A binder for this site on a Peptidase A2 domain-containing protein from an unclassified Paenibacillus faces a mixed chemical problem. The site's helices and loops set aliphatic and aromatic side chains among acidic and small polar ones. Covering nonpolar surface is generally favorable, but burying a polar group costs it its water, and that loss needs repaying with a suitable partner.

The target sequence is: MRVQKRADINFKSFEGWTPLHVAVDISLDGTIQSGGSPGEEPTEVIKYLLDNGADITILECNGKTPIDIAKDNNSQKIINFLENY

The starting design, a minibinder of 94 residues, is: QITLEEIKKIIEELTKDVNSLFKDLSKIVAKESSSSSSDKKEKLSATKKALNKIKNRYEKLKKVKSSDKKIKKSLKRALRRLMIFFELSMLIMN

In silico complex, binder last:
Amino acid sequence: MRVQKRADINFKSFEGWTPLHVAVDISLDGTIQSGGSPGEEPTEVIKYLLDNGADITILECNGKTPIDIAKDNNSQKIINFLENY
Amino acid sequence: QITLEEIKKIIEELTKDVNSLFKDLSKIVAKESSSSSSDKKEKLSATKKALNKIKNRYEKLKKVKSSDKKIKKSLKRALRRLMIFFELSMLIMN
Repeated sequence: MRVQKRADINFKSFEGWTPLHVAVDISLDGTIQSGGSPGEEPTEVIKYLLDNGADITILECNGKTPIDIAKDNNSQKIINFLENY
Repeated sequence: QITLEEIKKIIEELTKDVNSLFKDLSKIVAKESSSSSSDKKEKLSATKKALNKIKNRYEKLKKVKSSDKKIKKSLKRALRRLMIFFELSMLIMN
């Protein structure tokens, strides 16, 4: 049985990464690195996390938010999704 | 013993495995409200198999030690992604 709710959704790893940071990173890297088409970055896990209280403002150890990760990787789809959530 | 070339190959294969599993998770969360029980169960089983494969690769990488600065950076990135991705997958599936 899980004992946490919203606090677990914002769990920080050793480097300050939250599940939202990772979902953005994997969506971007997986689409680009494994030959996916531009604009096919999946946002469903990102939406799931946001719907469940993921905090889009949390900074990882280099001072980057999930939106900053998307910007660093030039994913306009994910940037637009996060900005319009 | 594991060589630097084997480490690079494992990291590359892991990236592909993570991407594939992430797409599966994306489909699961998109269908949560409309999927039949048997369809959801089948997808969860396939997702668990993929997660176990990723976990096995993660355990190999955890044991790797290298003085090569580029390899250390790649390992740190891969281990960070795996640890959080494993927790994320467990959160979504439960």

The binder meets the target with its helices 1 and 3. Each mutant is made from the parent, meaning the best design so far, and compared with it. Nothing here is measured in a laboratory: both the structures and the effects of the replacements are computed.

## Mutant 1: L25→F and R81→E

Once L25→F and R81→E are introduced, the predicted interaction with the target weakens. In the parent, R81 on helix 3 forms salt bridges with target D25 and D29, while L25 on helix 1 only grazes target V45. The mutant cannot be placed reliably on the target. A glutamate facing two aspartates would probably be repelled, although the larger ring at position 25 may share the blame.

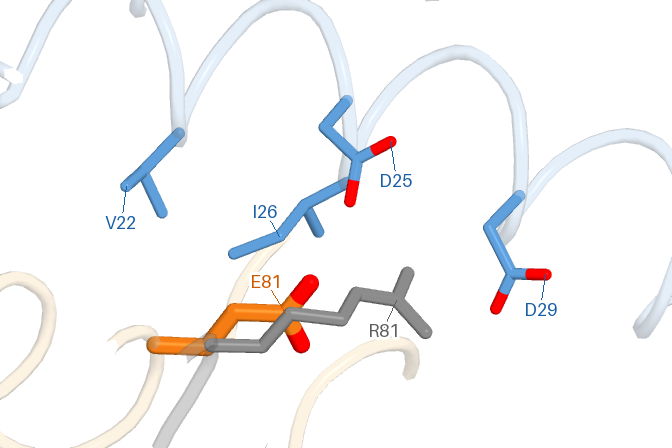
R81→E near target V22, D25, I26 and D29, with the old side chain gray, the new one orange and target residues blue. Throughout, dashed lines are the polar contacts of just the one model drawn; the text follows the consensus of the predictions, so the two can differ.

## Mutant 2: F22→H

The F22→H mutant is predicted to bind less avidly than the parent. F22, on helix 1, lies against target A23, I26, S27, P42 and V45, and with histidine no dependable binding arrangement emerges. Histidine keeps a flat ring but is smaller and more polar, which suggests that this largely nonpolar patch needs more than aromatic character alone.

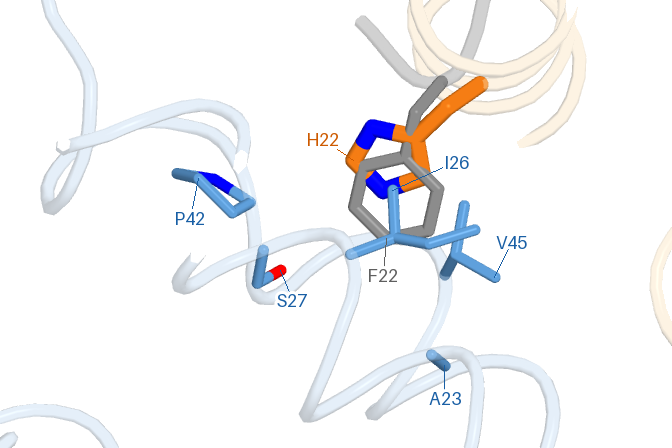
F22→H among target A23, I26, S27, P42 and V45.

## Mutant 3: F22→D and R80→I

With F22→D and R80→I in place, the binder is expected to bind far worse. The replacements remove the helix 1 ring and a helix 3 arginine that pairs with target E15 and rests on target W17. The new contacts are uncertain. A carboxylate in the ring's nonpolar seat is a likely cost, but the two effects cannot be separated.

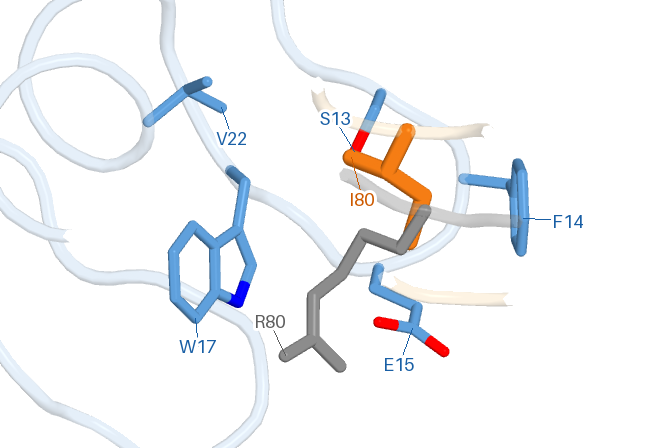
R80→I beside target S13, F14, E15 and W17.

## Mutant 4: L88→F

Once L88→F is introduced, the modelled interaction weakens. L88, on helix 3, nestles against target V45 and L49, whereas the mutant finds no convincing placement. Both side chains are hydrophobic, so shape is the likelier problem: a broad, rigid ring may not fit where a branched leucine does.

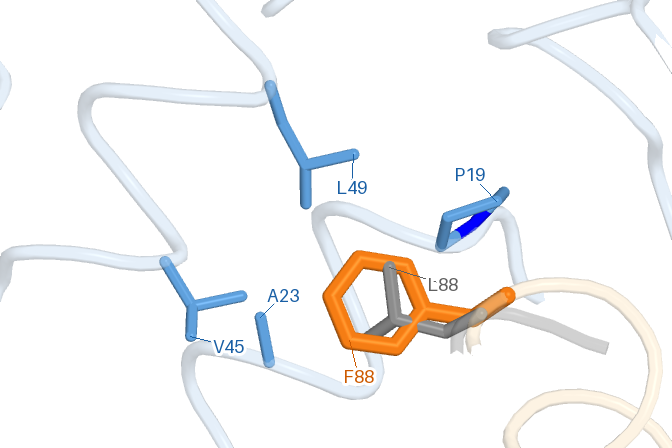
L88→F with target P19, A23, V45 and L49.

## Mutant 5: V18→M and E87→I

The mutant carrying V18→M and E87→I is predicted to bind more avidly than the parent. On helix 3, E87 has no lasting contact, but I87 reaches target P19, as binder M83 now does too. On helix 1, position 18 loses its steady contact with target I26. Trading a charge for hydrocarbon beside a proline ring could explain the gain, though neither replacement is tested alone. Both are carried forward.

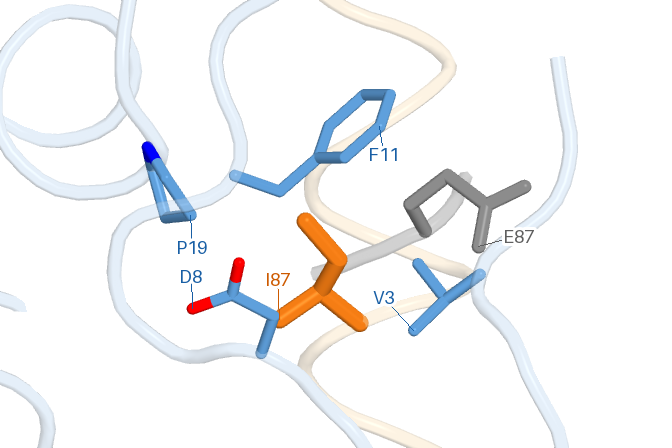
E87→I near target V3, D8, F11 and P19.

## Mutant 6: R80→N

With R80→N in place, the binder is expected to bind better. This helix 3 position gives up its salt bridge to target E15 and its contact with target W17. Asparagine instead hydrogen bonds to target S13 and the backbone of target F14. An exposed salt bridge often contributes little, and a short amide may match this loop more closely while losing less freedom of movement. N80 joins the parent.

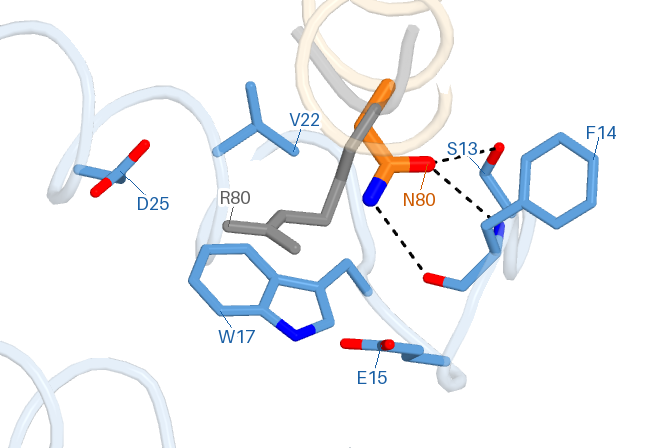
R80→N alongside target S13, F14, E15 and W17.

## Mutant 7: F85→E

Once F85→E is introduced, the predicted interaction weakens sharply. F85, on helix 3, covers target I26, and the mutant has no trustworthy bound structure. Glutamate is presumably a poor cover for isoleucine, which offers nothing to offset its charge. Even a residue with a lone partner can matter greatly.

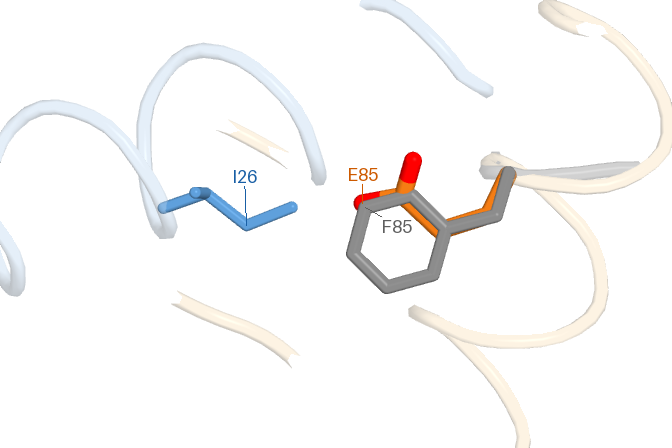
F85→E next to target I26.

## Mutant 8: L79→Q and I84→F

The mutant with L79→Q and I84→F, both on helix 3, is computed to bind more tightly than the parent. Position 79 touches target F14 before and after. F84 keeps the isoleucine's contacts with target P19, V22 and A23 and extends to target V45. Fuller occupation of this nonpolar patch is a reasonable explanation, although the glutamine may contribute. Both replacements are kept.

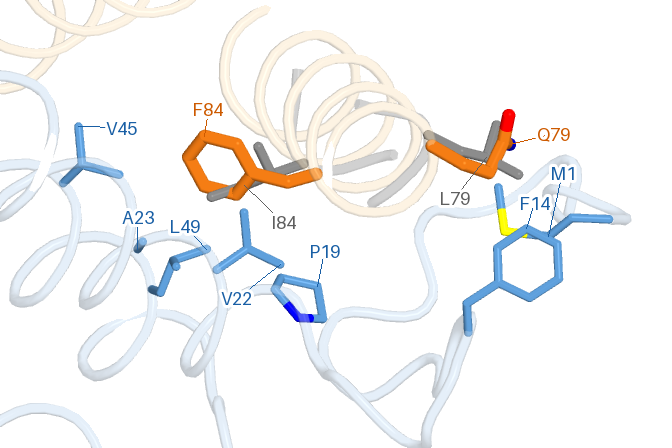
I84→F and L79→Q with target F14, P19, V22, A23 and V45.

## Mutant 9: M90→P

With M90→P in place, the binder is predicted to bind worse. M90, late in helix 3, lies against target K5 and A7. Proline holds neither contact, and binder L88 also loses target V45. Since proline lacks the backbone amide hydrogen that a helix uses, local distortion may add to the loss of reach.

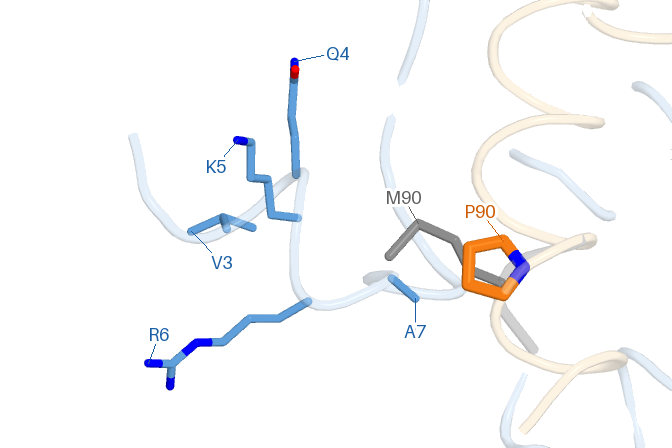
M90→P near target K5, R6 and A7.

## Mutant 10: M18→F and L88→E

Once M18→F and L88→E are introduced, the computed interaction weakens. Position 18 on helix 1 only brushes target I26 either way. On helix 3, position 88 leaves target V45 and Y48 for target P19, and binder F84, I87 and L91 each lose a nonpolar partner. The new charge seems to unsettle this hydrophobic cluster, but an effect of F18 cannot be excluded.

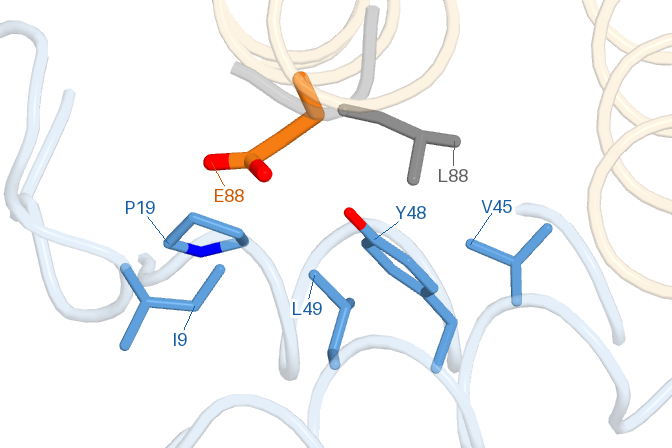
L88→E among target I9, P19, V45, Y48 and L49.

## Mutant 11: F86→E and L91→M

The mutant bearing F86→E and L91→M on helix 3 is expected to bind about as well as the parent, which is retained. Position 86 has no persistent target contact in either form, which may be why it accepts a charge. M91 keeps target I9 and the backbone hydrogen bond to target Y48, and trades target A7 for packing against target Y48, L49 and N52. Touching more residues need not improve a design.

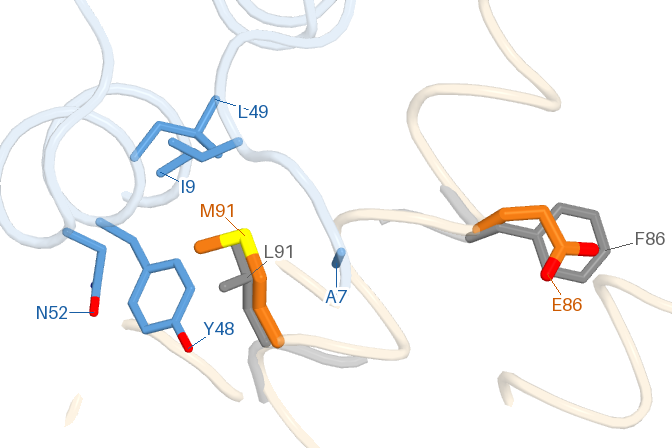
L91→M and F86→E, shown with target A7, I9, Y48, L49 and N52.

## Mutant 12: Q79→L and F85→K

With Q79→L and F85→K in place, predicted binding is far worse. In the parent these helix 3 residues meet target F14 and I26 respectively, while the mutant's placement is unresolved. Earlier parents accommodate L79, so suspicion falls on K85. Together with F85→E, this suggests that neither charge suits the position.

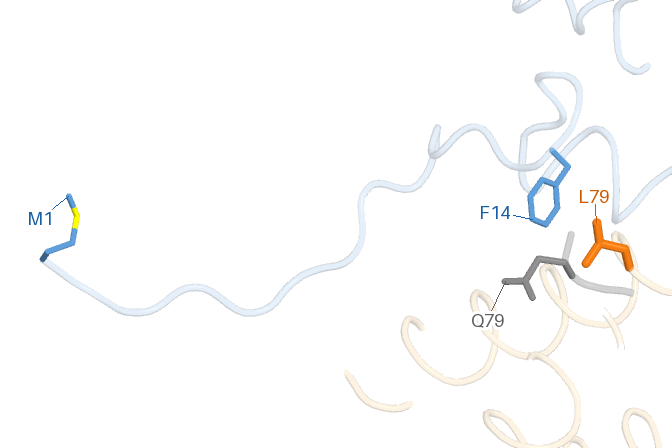
Q79→L beside target M1 and F14.

## Mutant 13: K23→R and Q79→M

Once K23→R and Q79→M are introduced, the modelled interaction persists essentially unaltered, and neither is kept. On helix 1, K23 skims target S34, and arginine only adds a faint touch on target G30. On helix 3, methionine leans on target F14 as glutamine does. That contact apparently accepts several kinds of side chain.

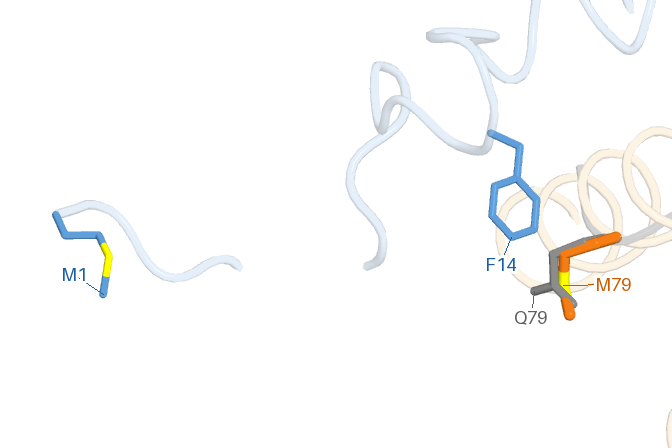
Q79→M beside target M1 and F14.

## Mutant 14: R81→I

The R81→I mutant is predicted to bind less avidly than the parent. Isoleucine preserves this helix 3 position's contact with target I26 but cannot form the salt bridges to target D25 and D29. Binder F85 also slips off target I26. The positive charge therefore appears useful here, consistent with the earlier mutant containing R81→E.

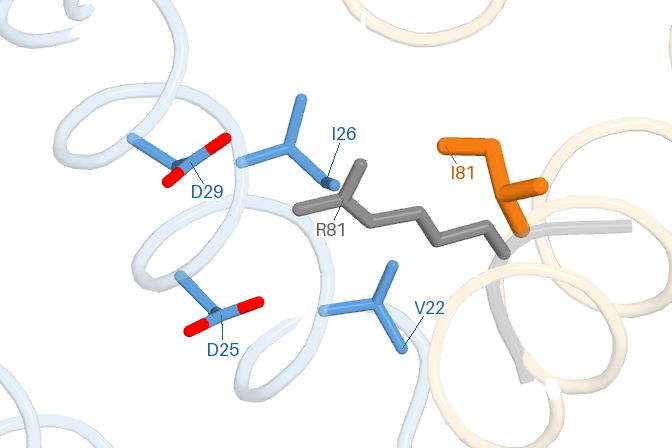
R81→I near target V22, D25, I26 and D29.

## Mutant 15: M83→Y and F85→W

With M83→Y and F85→W in place on helix 3, the binder is expected to bind far worse. Y83 keeps the methionine's contact with target F11 and adds target S13. W85, however, loses hold of target I26, and binder L88 parts from target V45. Tryptophan may be too bulky to sit as phenylalanine does, though the tyrosine could also be responsible.

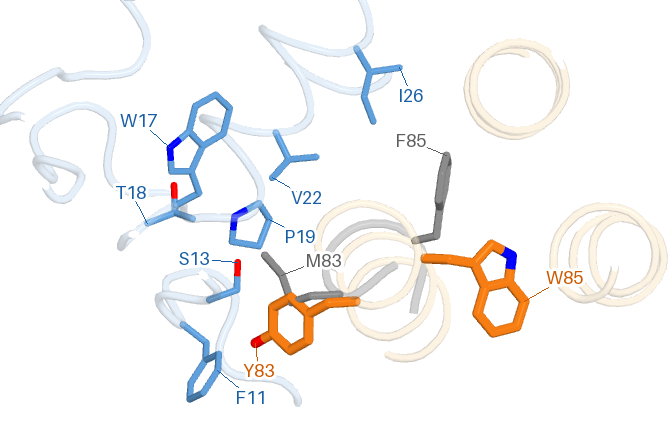
M83→Y and F85→W with target F11, S13, P19 and I26.

## Mutant 16: V29→I

Once V29→I is introduced, the predicted interaction stays much the same, so the parent keeps valine. V29, on helix 1, touches target E44, V45 and Y48, and isoleucine retains the latter two. The extra carbon seems to be tolerated without adding useful packing.

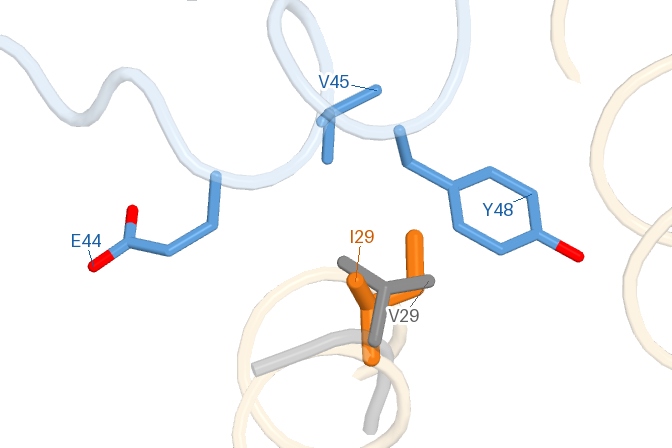
V29→I against target E44, V45 and Y48.

## Mutant 17: M18→L

The M18→L mutant is computed to bind less tightly than the parent. M18, on helix 1, makes only glancing contact with target I26, and leucine makes none that lasts. Elsewhere the binder even gains contacts, including a hydrogen bond from its N19 to target D29. The contacts do not explain this result.

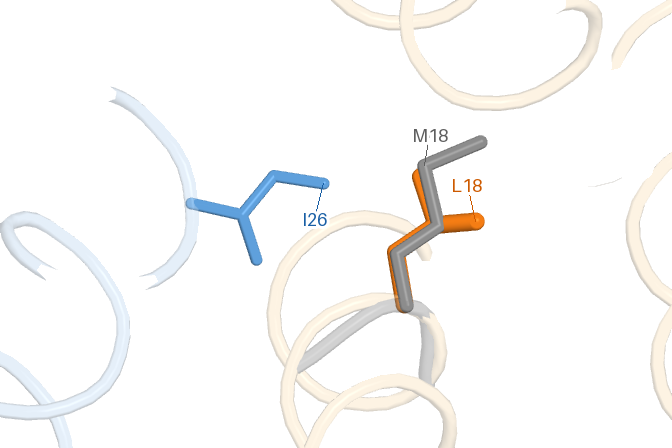
M18→L near target I26.

## What the predictions favor

The best design is mutant 8, which carries V18→M, L79→Q, R80→N, I84→F and E87→I and is predicted to bind far better than the starting design.

Its sequence is: QITLEEIKKIIEELTKDMNSLFKDLSKIVAKESSSSSSDKKEKLSATKKALNKIKNRYEKLKKVKSSDKKIKKSLKRAQNRLMFFFILSMLIMN

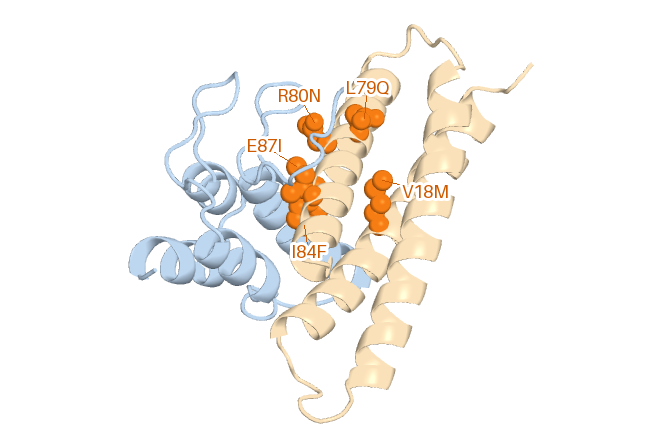
The final complex, with the target pale blue, the binder pale orange and side chains that differ from the start as orange spheres.

The predictions favor a well-fitted hydrophobic center. Binder F22 lies on target I26, S27, P42 and V45, binder F85 covers target I26, and binder L88 meets target V45 and Y48. Phenylalanine at binder position 84 and isoleucine at 87 extend this surface over target P19, although each arrives with a second replacement. Binder M90 and L91 reach the target's N-terminal loop.

Around that center, the predictions favor polar groups matched to their neighbors: arginine at binder position 81, alongside R77, facing target D25 and D29, and asparagine at 80 to hydrogen bond with target S13 and F14. Binder positions 23, 29, 79, 86 and 91 appear to allow some variation, while position 18 prefers methionine to leucine for no evident reason.

The predictions argue against charges at binder positions 22, 85 and 88, histidine at 22, loss of the positive charge at 81, and proline at 90. Added bulk has to be judged position by position: a larger ring accompanies a predicted gain at 84, but predicted losses at 88 and, with a second replacement, at 85.